# Fitting an antibody to a zinc ribbon domain protein

How does a binder grip a surface that mixes positive charge, exposed backbone and nonpolar patches? This site, on a C4-type zinc ribbon domain-containing protein from a Verrucomicrobiota bacterium, presents all of them across a helix and neighboring loops. The structures and binding effects described here come from prediction, not measurement.

Target sequence: MRQIMEKLLALQQLQLRSKALSPADEREVSKLREGVPAPVLGHFDRLIARGKKGVAHVRHGVCAECHIRASTGTLGTLAAGTDIQLCGNCGRYLYLPEDEAPFAKKPQEVPVPAPASKPGRRKKEKTVHAG

Starting antibody Fv: VH: QVQLVQSGAEVKKPGASVKVSCKASGYTFTEYLISWVRQAPGQGLEWMGVILAGVAPQYAQKLQGRVTMTTDTSTSTAYMELRSLRSDDTAVYYCARKSSNVLDVWGQGTTVTVSS VL: DIQMTQSPSSLSASVGDRVTITCRASEDIGDDLSWYQQKPGKAPKLLIYAADKLQTGVPSRFSGSGSGTDFTLTISSLQPEDFATYYCQQEGARGTFGQGTKLEIK

Predicted starting complex, target first:
């Protein structure tokens, strides 16, 4: 998910310029757009068309564009990188830089599970769950 | 030409679930947000949540855990499911197209009555 | 969440009157505010977006103003079809509504 937001940030920088894009910039725009799902681009493009940024950085738990605090749930999802999130106030896509994660302490541990041995702990059955 | 058509009225008992559909036509469904809004009898408008295809939905805090919003892009249809219904969930439920965070097209509404 | 407070909660007016409805946001929302009209038994209808932009097909007697926290909807000369309930909404992903203002015939 972080990569999609980084592509939108790059698009935003190119598309909010007041100058016409060079042919090289136009090729870059086309390439970046190929890497973003069409539904995500649709909302982004409409924000850009209103003259607004489509992506906002999160700084100190706050949307840097509208200055409203993101919810703890939103921040947790952004830090985990599991889903795309919108600002609850301004509706911009949220980008959480790695140095702004809720746990912005330097993780000294990289607890890669020990690859040495496979414990024989297996679940005997599969749970069939709709949820 | 842009249109949102909702499923018909429902009568439910407390503890049941309801799933309201919202079929879109006249525009590219996957490129716009759908917001769900409800209105209890004689009351104002209450935002319930918002969904975009391929993006995690956002829900009103008071409904978190009871509501699920989904889309079916093959039929251009959005769905809202509310579980563990209570009598105070009696309302008209609207879907609306959100464009640049503005609700520019509304469905006709779906009346959900929860009575014991 | 941002709270939207409308005033008055209701008012009575005559055809031809100038009517003003206010909406206050609990935090600065810039120009991110829309106004909706709702008639009994009908879905809401967008009137004004971005605080002061008139939606296509809405009569020019409707206008919006304000920025930051204080916003106003004005009807310059009230018509019989304008008796309805009016809602402001913060233009955001969560998009909270004001409690509504019921405009009745005097």
């Amino acid at each position: 998910m972080r990569q999609i937001m980084e592509k939108l940030l790059a698009l935003q920088q190119l598309q909010l310029r007041s100058k016409a894009l060079s042919p090289a910039d136009e090729r870059e725009v086309s390439k970046l757009r190929e890497g973003v799902p069409a539904p995500v681009l649709g909302h982004f493009d409409r924000l850009i068309a209103r003259g607004k940024k489509g992506v906002a950085h999160v700084r100190h738990g706050v949307c840097a564009e509208c200055h409203i605090r993101a919810s703890t749930g939103t921040l947790g999802t952004l830090a985990a990188g599991t889903d795309i999130q919108l600002c609850g106030n301004c509706g911009r896509y949220l980008y959480l830089p790695e140095d702004e994660a809720p746990f912005a302490k330097k993780p000294q541990e990289v607890p890669v599970p020990a690859p040495a041995s496979k414990p024989g702990r297996r679940k005997k059955e599969k749970t069939v769950h709709a949820g | 030409q842009v249109q949102l058509v909702q499923s018909g009225a429902e009568v439910k008992k407390p503890g049941a679930s309801v799933k309201v559909s919202c079929k879109a036509s006249g525009y590219t469904f996957t490129e716009y947000l759908i917001s769900w809004v409800r209105q209890a009898p004689g009351q104002g408008l209450e935002w319930m949540g918002v969904i975009l295809a391929g993006v995690a939905p956002q829900y009103a805090q008071k409904l978190q855990g009871r509501v699920t919003m989904t889309t079916d892009t093959s039929t251009s249809t959005a769905y809202m499911e509310l579980r563990s219904l209570r009598s105070d969930d009696t309302a008209v439920y609207y879907c609306a197209r959100k464009s640049s965070n503005v609700l520019d097209v509304w469905g006709q509404g779906t009346t959900v009555t929860v009575s014991s | 969440d941002i709270q939207m407070t409308q005033s008055p909660s209701s008012l009575s007016a005559s055809v031809g009157d100038r009517v003003t409805i206010t909406c206050r946001a609990s935090e600065d929302i810039g120009d991110d505010l829309s106004w909706y009209q709702q008639k009994p038994g009908k879905a809401p209808k967008l009137l004004i977006y971005a605080a002061d932009k008139l939606q296509t097909g809405v009569p020019s007697r409707f206008s919006g103003s304000g920025s930051g926290t204080d916003f106003t909807l004005t009807i310059s000369s009230l018509q019989p079809e304008d008796f309805a309930t009016y809602y402001c909404q913060q233009e955001g992903a969560r998009g909270t509504f004001g409690q509504g203002t019921k405009l009745e015939i005097k």

Residues are numbered sequentially along each chain, and antibody residues are labeled heavy or light. Each mutant is built from and compared with the incumbent, the best design so far.

## Heavy CDR2 and the light-chain loops

The first mutant combines heavy L52R with light D31N. The leucine rests against target P39, and the aspartate forms a salt bridge with target K52. Predicted binding is greatly reduced. No reliable bound arrangement emerges, so any explanation is tentative, but a long, charged arginine may fit poorly beside the proline.

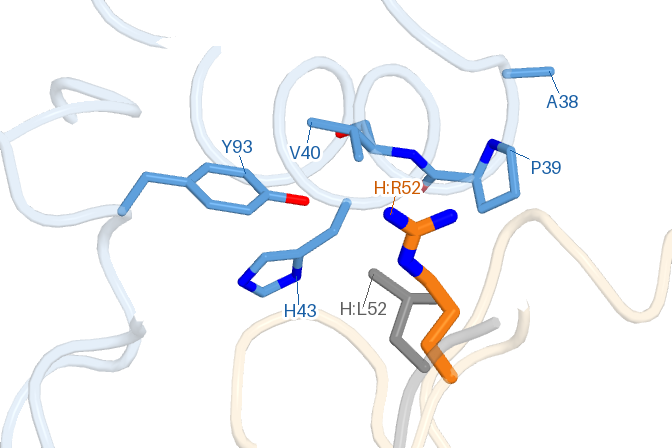
Heavy L52R is overlaid on the incumbent's pose near target P39, H43 and Y93, with the old side chain gray, the new one orange and target residues blue. Each close-up shows one of several predicted models, with close polar atoms joined by dashes; the text follows the consensus of the predictions, so the two can differ.

Light E91R and A93V replace a glutamate paired with target R50 and an alanine lying against target G88. The result is a large predicted loss, with the complex left uncertain. Arginine facing arginine suggests repulsion, although the branched valine could also crowd the target loop.

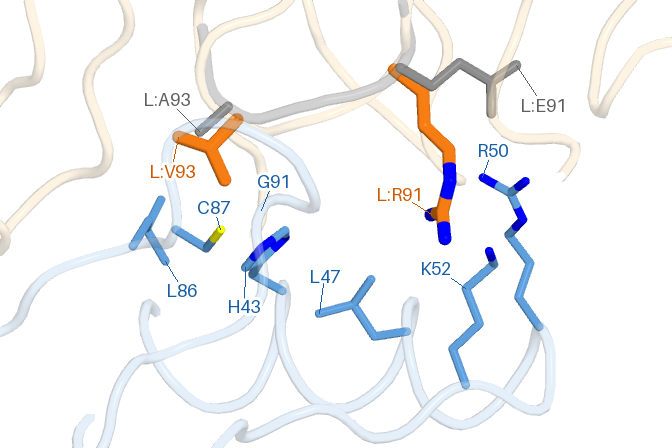
Light E91R and A93V are overlaid on the incumbent's pose near target R50, K52 and L86.

Heavy L52G removes the side chain touching target P39, while light G92Y alters a glycine that grazes target N89, C90 and G91. This mutant is expected to be a much weaker binder. Its placement is unresolved, but one substitution plausibly leaves a gap while the other adds a ring where there is little room.

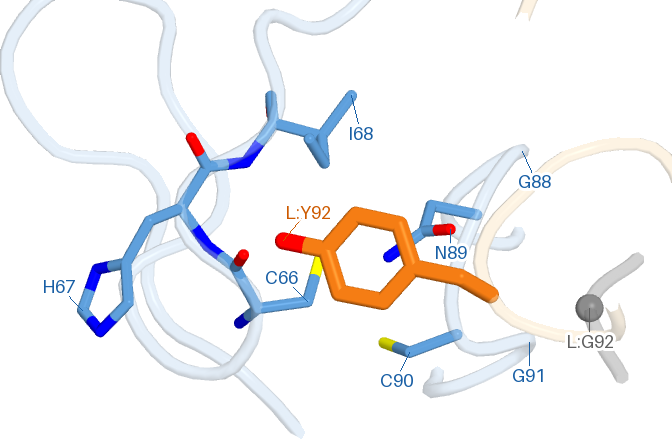
Light G92Y is overlaid on the incumbent's pose near target N89, C90 and G91.

## The helix face and its flanking loops

Heavy Y32F takes the hydroxyl off a tyrosine lying against target R46, and heavy L52R again replaces the leucine on target P39. Predicted binding falls sharply, and no dependable geometry results. L52R is the common suspect with the first mutant, so little can be concluded about the hydroxyl.

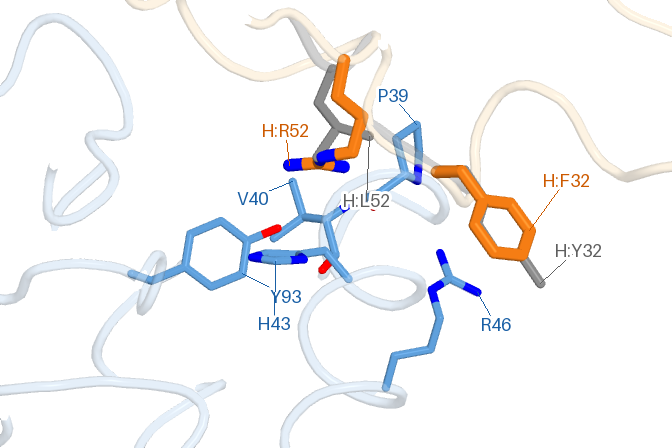
Heavy Y32F and L52R are overlaid on the incumbent's pose near target R46, P39 and H43.

Heavy S100H is paired with light R94P. The serine hydrogen-bonds to the backbone of target R46 and, through its own backbone, to target R50; the arginine makes a backbone-to-backbone hydrogen bond with target G88. The mutant is predicted to bind far more weakly, with no trustworthy placement. Histidine may be too bulky, and proline lacks a backbone NH to donate.

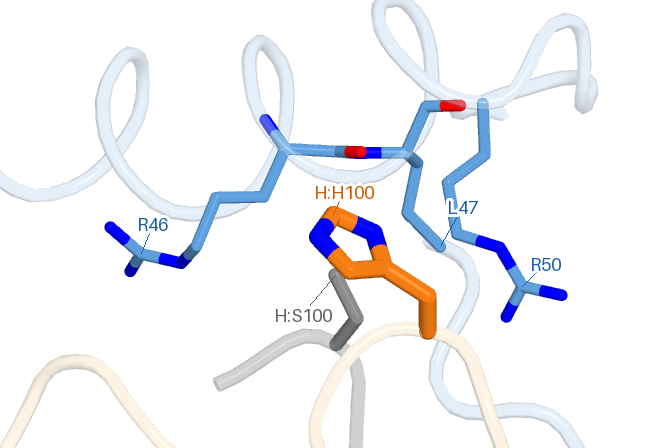
Heavy S100H is shown with target R46, L47 and R50.

Light I29T changes a residue with no lasting target contact, and light D32I replaces an aspartate salt-bridged to target R50 and K52. Predicted binding is reduced. The new contacts cannot be established, but isoleucine offers no countercharge, and the threonine might unsettle the loop.

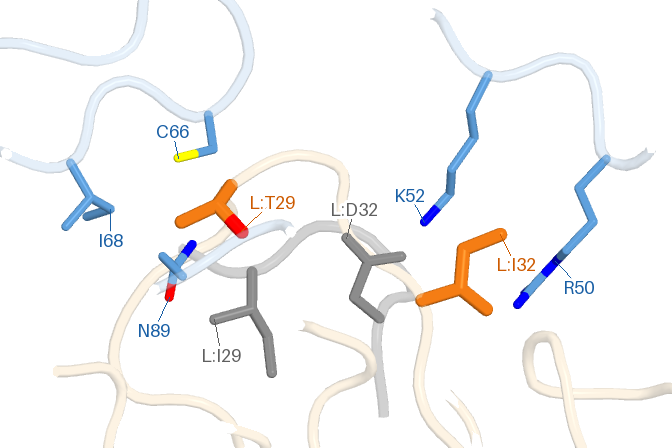
Light I29T and D32I are shown with target R50, K52 and I68.

Heavy S100N lengthens the serine bonded to target R46 and R50, while light A93G removes the methyl group beside target G88. A large predicted loss follows, without a well-defined complex. Asparagine may not reproduce the serine's short reach, and glycine may loosen the loop.

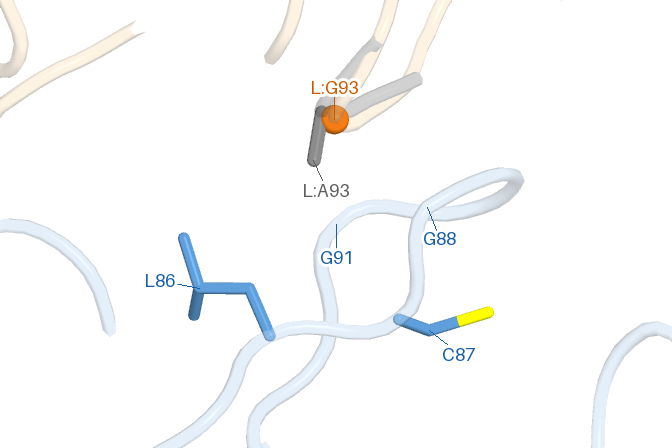
Light A93G is overlaid on the incumbent's pose near target L86, C87 and G88.

Heavy Y32H replaces the ring against target R46, together with light L33V at a position that makes no steady contact. The mutant is expected to be a far weaker binder, and how it sits is unclear. The smaller, more polar histidine may support the arginine less well. The starting design remains the incumbent.

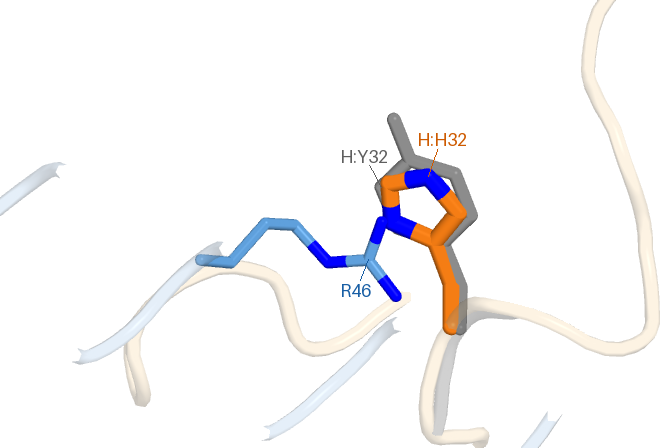
Heavy Y32H is shown with target R46.

## The proline patch and the basic residues

Heavy L52Q changes the leucine on target P39, and heavy V102I enlarges a valine that only brushes target R50. Predicted binding is improved, and both substitutions pass into the new incumbent. The glutamine hydrogen-bonds to target Y93 and the backbone of P39, while the isoleucine settles against R50. Heavy L33 and Q58 also gain contact with target L86 and G88, respectively. A neutral amide seems to satisfy polar groups that leucine cannot, though the isoleucine may share the credit.

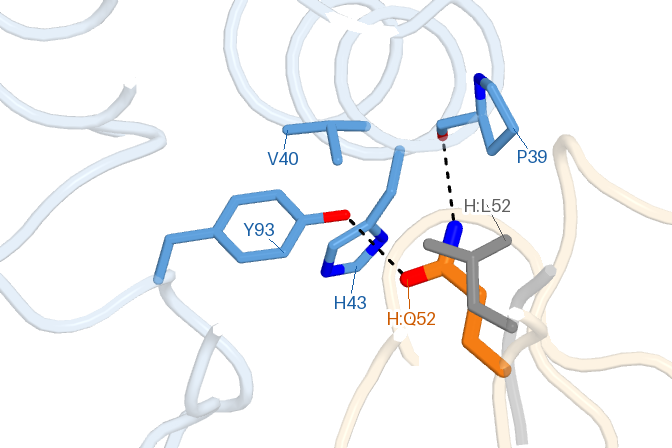
Heavy L52Q is shown with target P39, H43 and Y93.

Light E91W and R94H replace the glutamate paired with target R50 and the arginine bonded to the backbone of target G88. Predicted binding is essentially unchanged, so the incumbent stays. The antibody shifts: tryptophan lies against target L47, K52 and C90 and hydrogen-bonds to the C90 backbone, while histidine touches target N89. These contacts probably offset the loss of the salt bridge and of hydrogen bonds from heavy S100 and light A93 and R94.

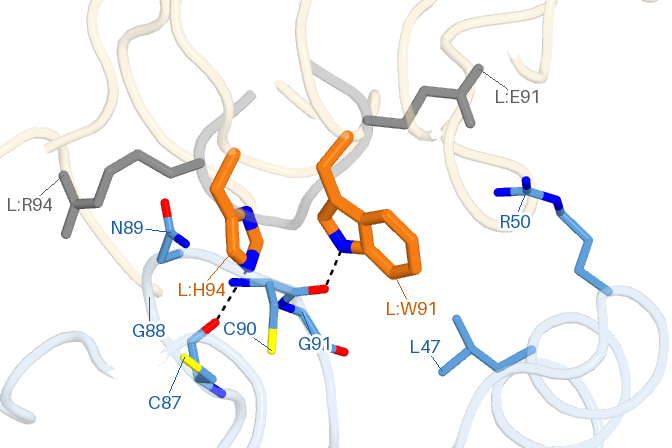
Light E91W and R94H are shown near target L47, R50 and C90, with the old binder overlaid on the new pose.

Heavy A53L comes with light D31N and L33V. In the incumbent, neither the alanine nor the light-chain leucine holds a steady contact, while the aspartate pairs with target K52. The predicted gain is large, and all three are carried forward. Heavy L53 now covers target P39, light N31 only skims K52, and light V33 stays off the target. Light Q90 gains a hydrogen bond to target N89, although heavy T30, L33 and V55 lose contacts.

Burying the nonpolar proline ring is a plausible cause, but it is not isolated. Because D31N and L33V are tolerated here, suspicion for their earlier losses falls more heavily on their partners, heavy L52R and Y32H.

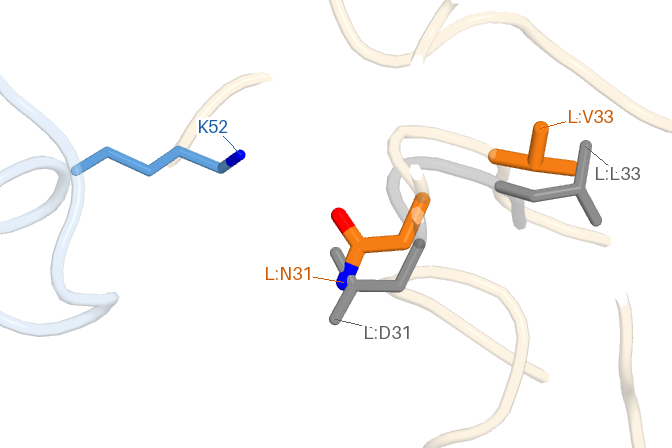
Light D31N and L33V are shown with target K52.

Heavy G54L adds a side chain to a glycine that scarcely reaches target I84, and heavy P57T changes a proline without steady contact. The mutant is predicted to bind more tightly and becomes the incumbent. The leucine lies across target P37 and P39, probably extending the nonpolar cover, while the threonine could act indirectly through the loop. Light E27 now touches target I68, and light A93 reaches target L86 and moves its backbone hydrogen bond from target N89 to G88.

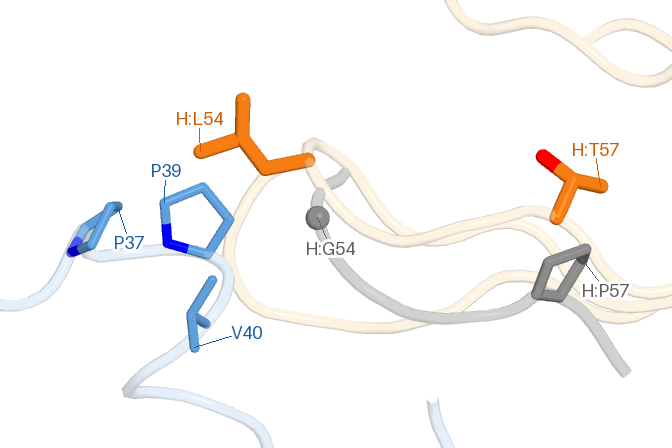
Heavy G54L and P57T are shown with target P37, P39 and V40.

## Polar contacts across the site

Heavy Q52L restores leucine in place of the glutamine bonded to target P39 and Y93, while light D32S removes a salt bridge to target K52. Predicted binding is greatly reduced. The leucine touches P39 and Y93 without hydrogen bonding, and the serine hardly reaches K52. Either loss of polar pairing could be responsible.

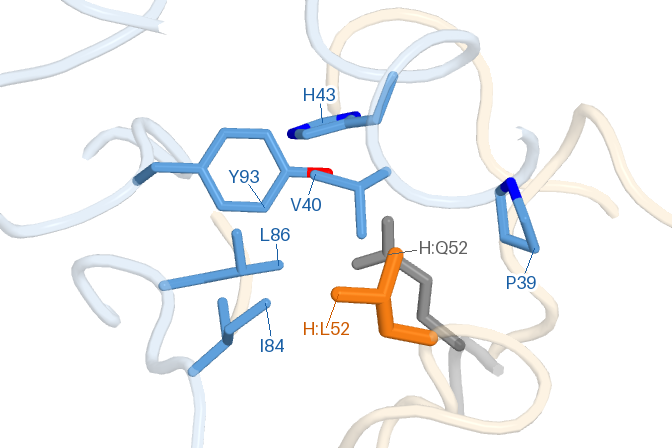
Heavy Q52L is shown with target P39, H43 and Y93.

Heavy S100T adds a methyl group to the serine bonded to target R46 and R50, and light G92T enlarges the glycine skirting target G88, N89 and C90. The outcome is a predicted loss. Heavy T100 contacts target R46, L47 and R50 and hydrogen-bonds to R50, while light T92 meets N89. However, the antibody shifts, the bond to the R46 backbone disappears, and light Q90 loses its bonds to N89. The added bulk seems to displace a better arrangement.

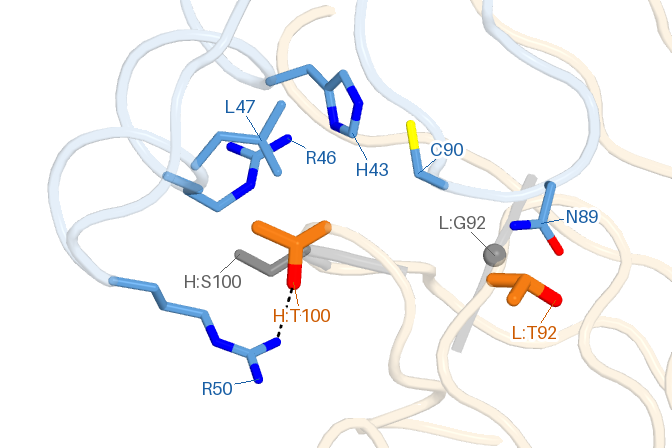
Heavy S100T and light G92T are shown with target R46, R50 and N89.

Heavy N101Y, light E27W and light D32H replace residues that, respectively, hydrogen-bond to the target C90 backbone, touch target I68 and pair with target K52. This mutant is expected to be a much weaker binder, with no credible bound geometry. Crowding by the rings and loss of polar partners are both possible causes.

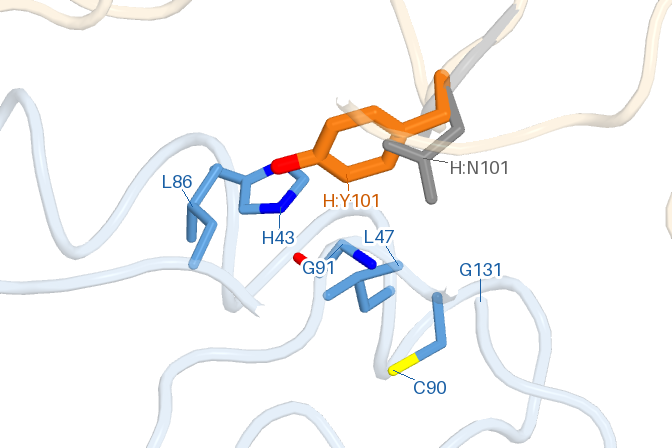
Heavy N101Y is overlaid on the incumbent's pose near target L47, C90 and G91.

## What the site asks of a binder

The best design carries heavy L52Q, A53L, G54L, P57T and V102I with light D31N and L33V. It has a confidently modeled interface and is predicted to bind far more tightly than the starting antibody.

Final sequence: VH: QVQLVQSGAEVKKPGASVKVSCKASGYTFTEYLISWVRQAPGQGLEWMGVIQLLVATQYAQKLQGRVTMTTDTSTSTAYMELRSLRSDDTAVYYCARKSSNILDVWGQGTTVTVSS VL: DIQMTQSPSSLSASVGDRVTITCRASEDIGNDVSWYQQKPGKAPKLLIYAADKLQTGVPSRFSGSGSGTDFTLTISSLQPEDFATYYCQQEGARGTFGQGTKLEIK

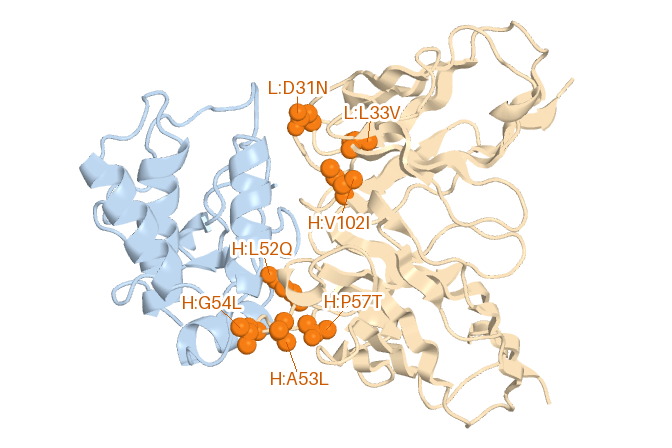
The final complex shows the target in pale blue and the antibody in pale orange, with side chains that differ from the start as orange spheres.

Although the substitutions are never tested singly, the predictions favor leucines at heavy 53 and 54 over target P37 and P39, beside a glutamine at heavy 52 that bonds to the P39 backbone and Y93. Along the helix, they favor keeping heavy Y32 against target R46 and a small serine at heavy 100. The target loop from L86 to C90 appears to want hydrogen-bonding partners, supplied by heavy Q58 and N101, light Q90 and the backbone of light A93 and R94.

Negative charge seems useful selectively. Every mutant lacking light D32, the partner of target K52, shows a predicted loss, whereas the charge at light 31 is dispensable. Light E91 suits target R50, though tryptophan fares comparably when accompanied by light R94H. The predictions argue against arginine at heavy 52 or light 91, and against extra bulk at heavy 100 or light 92.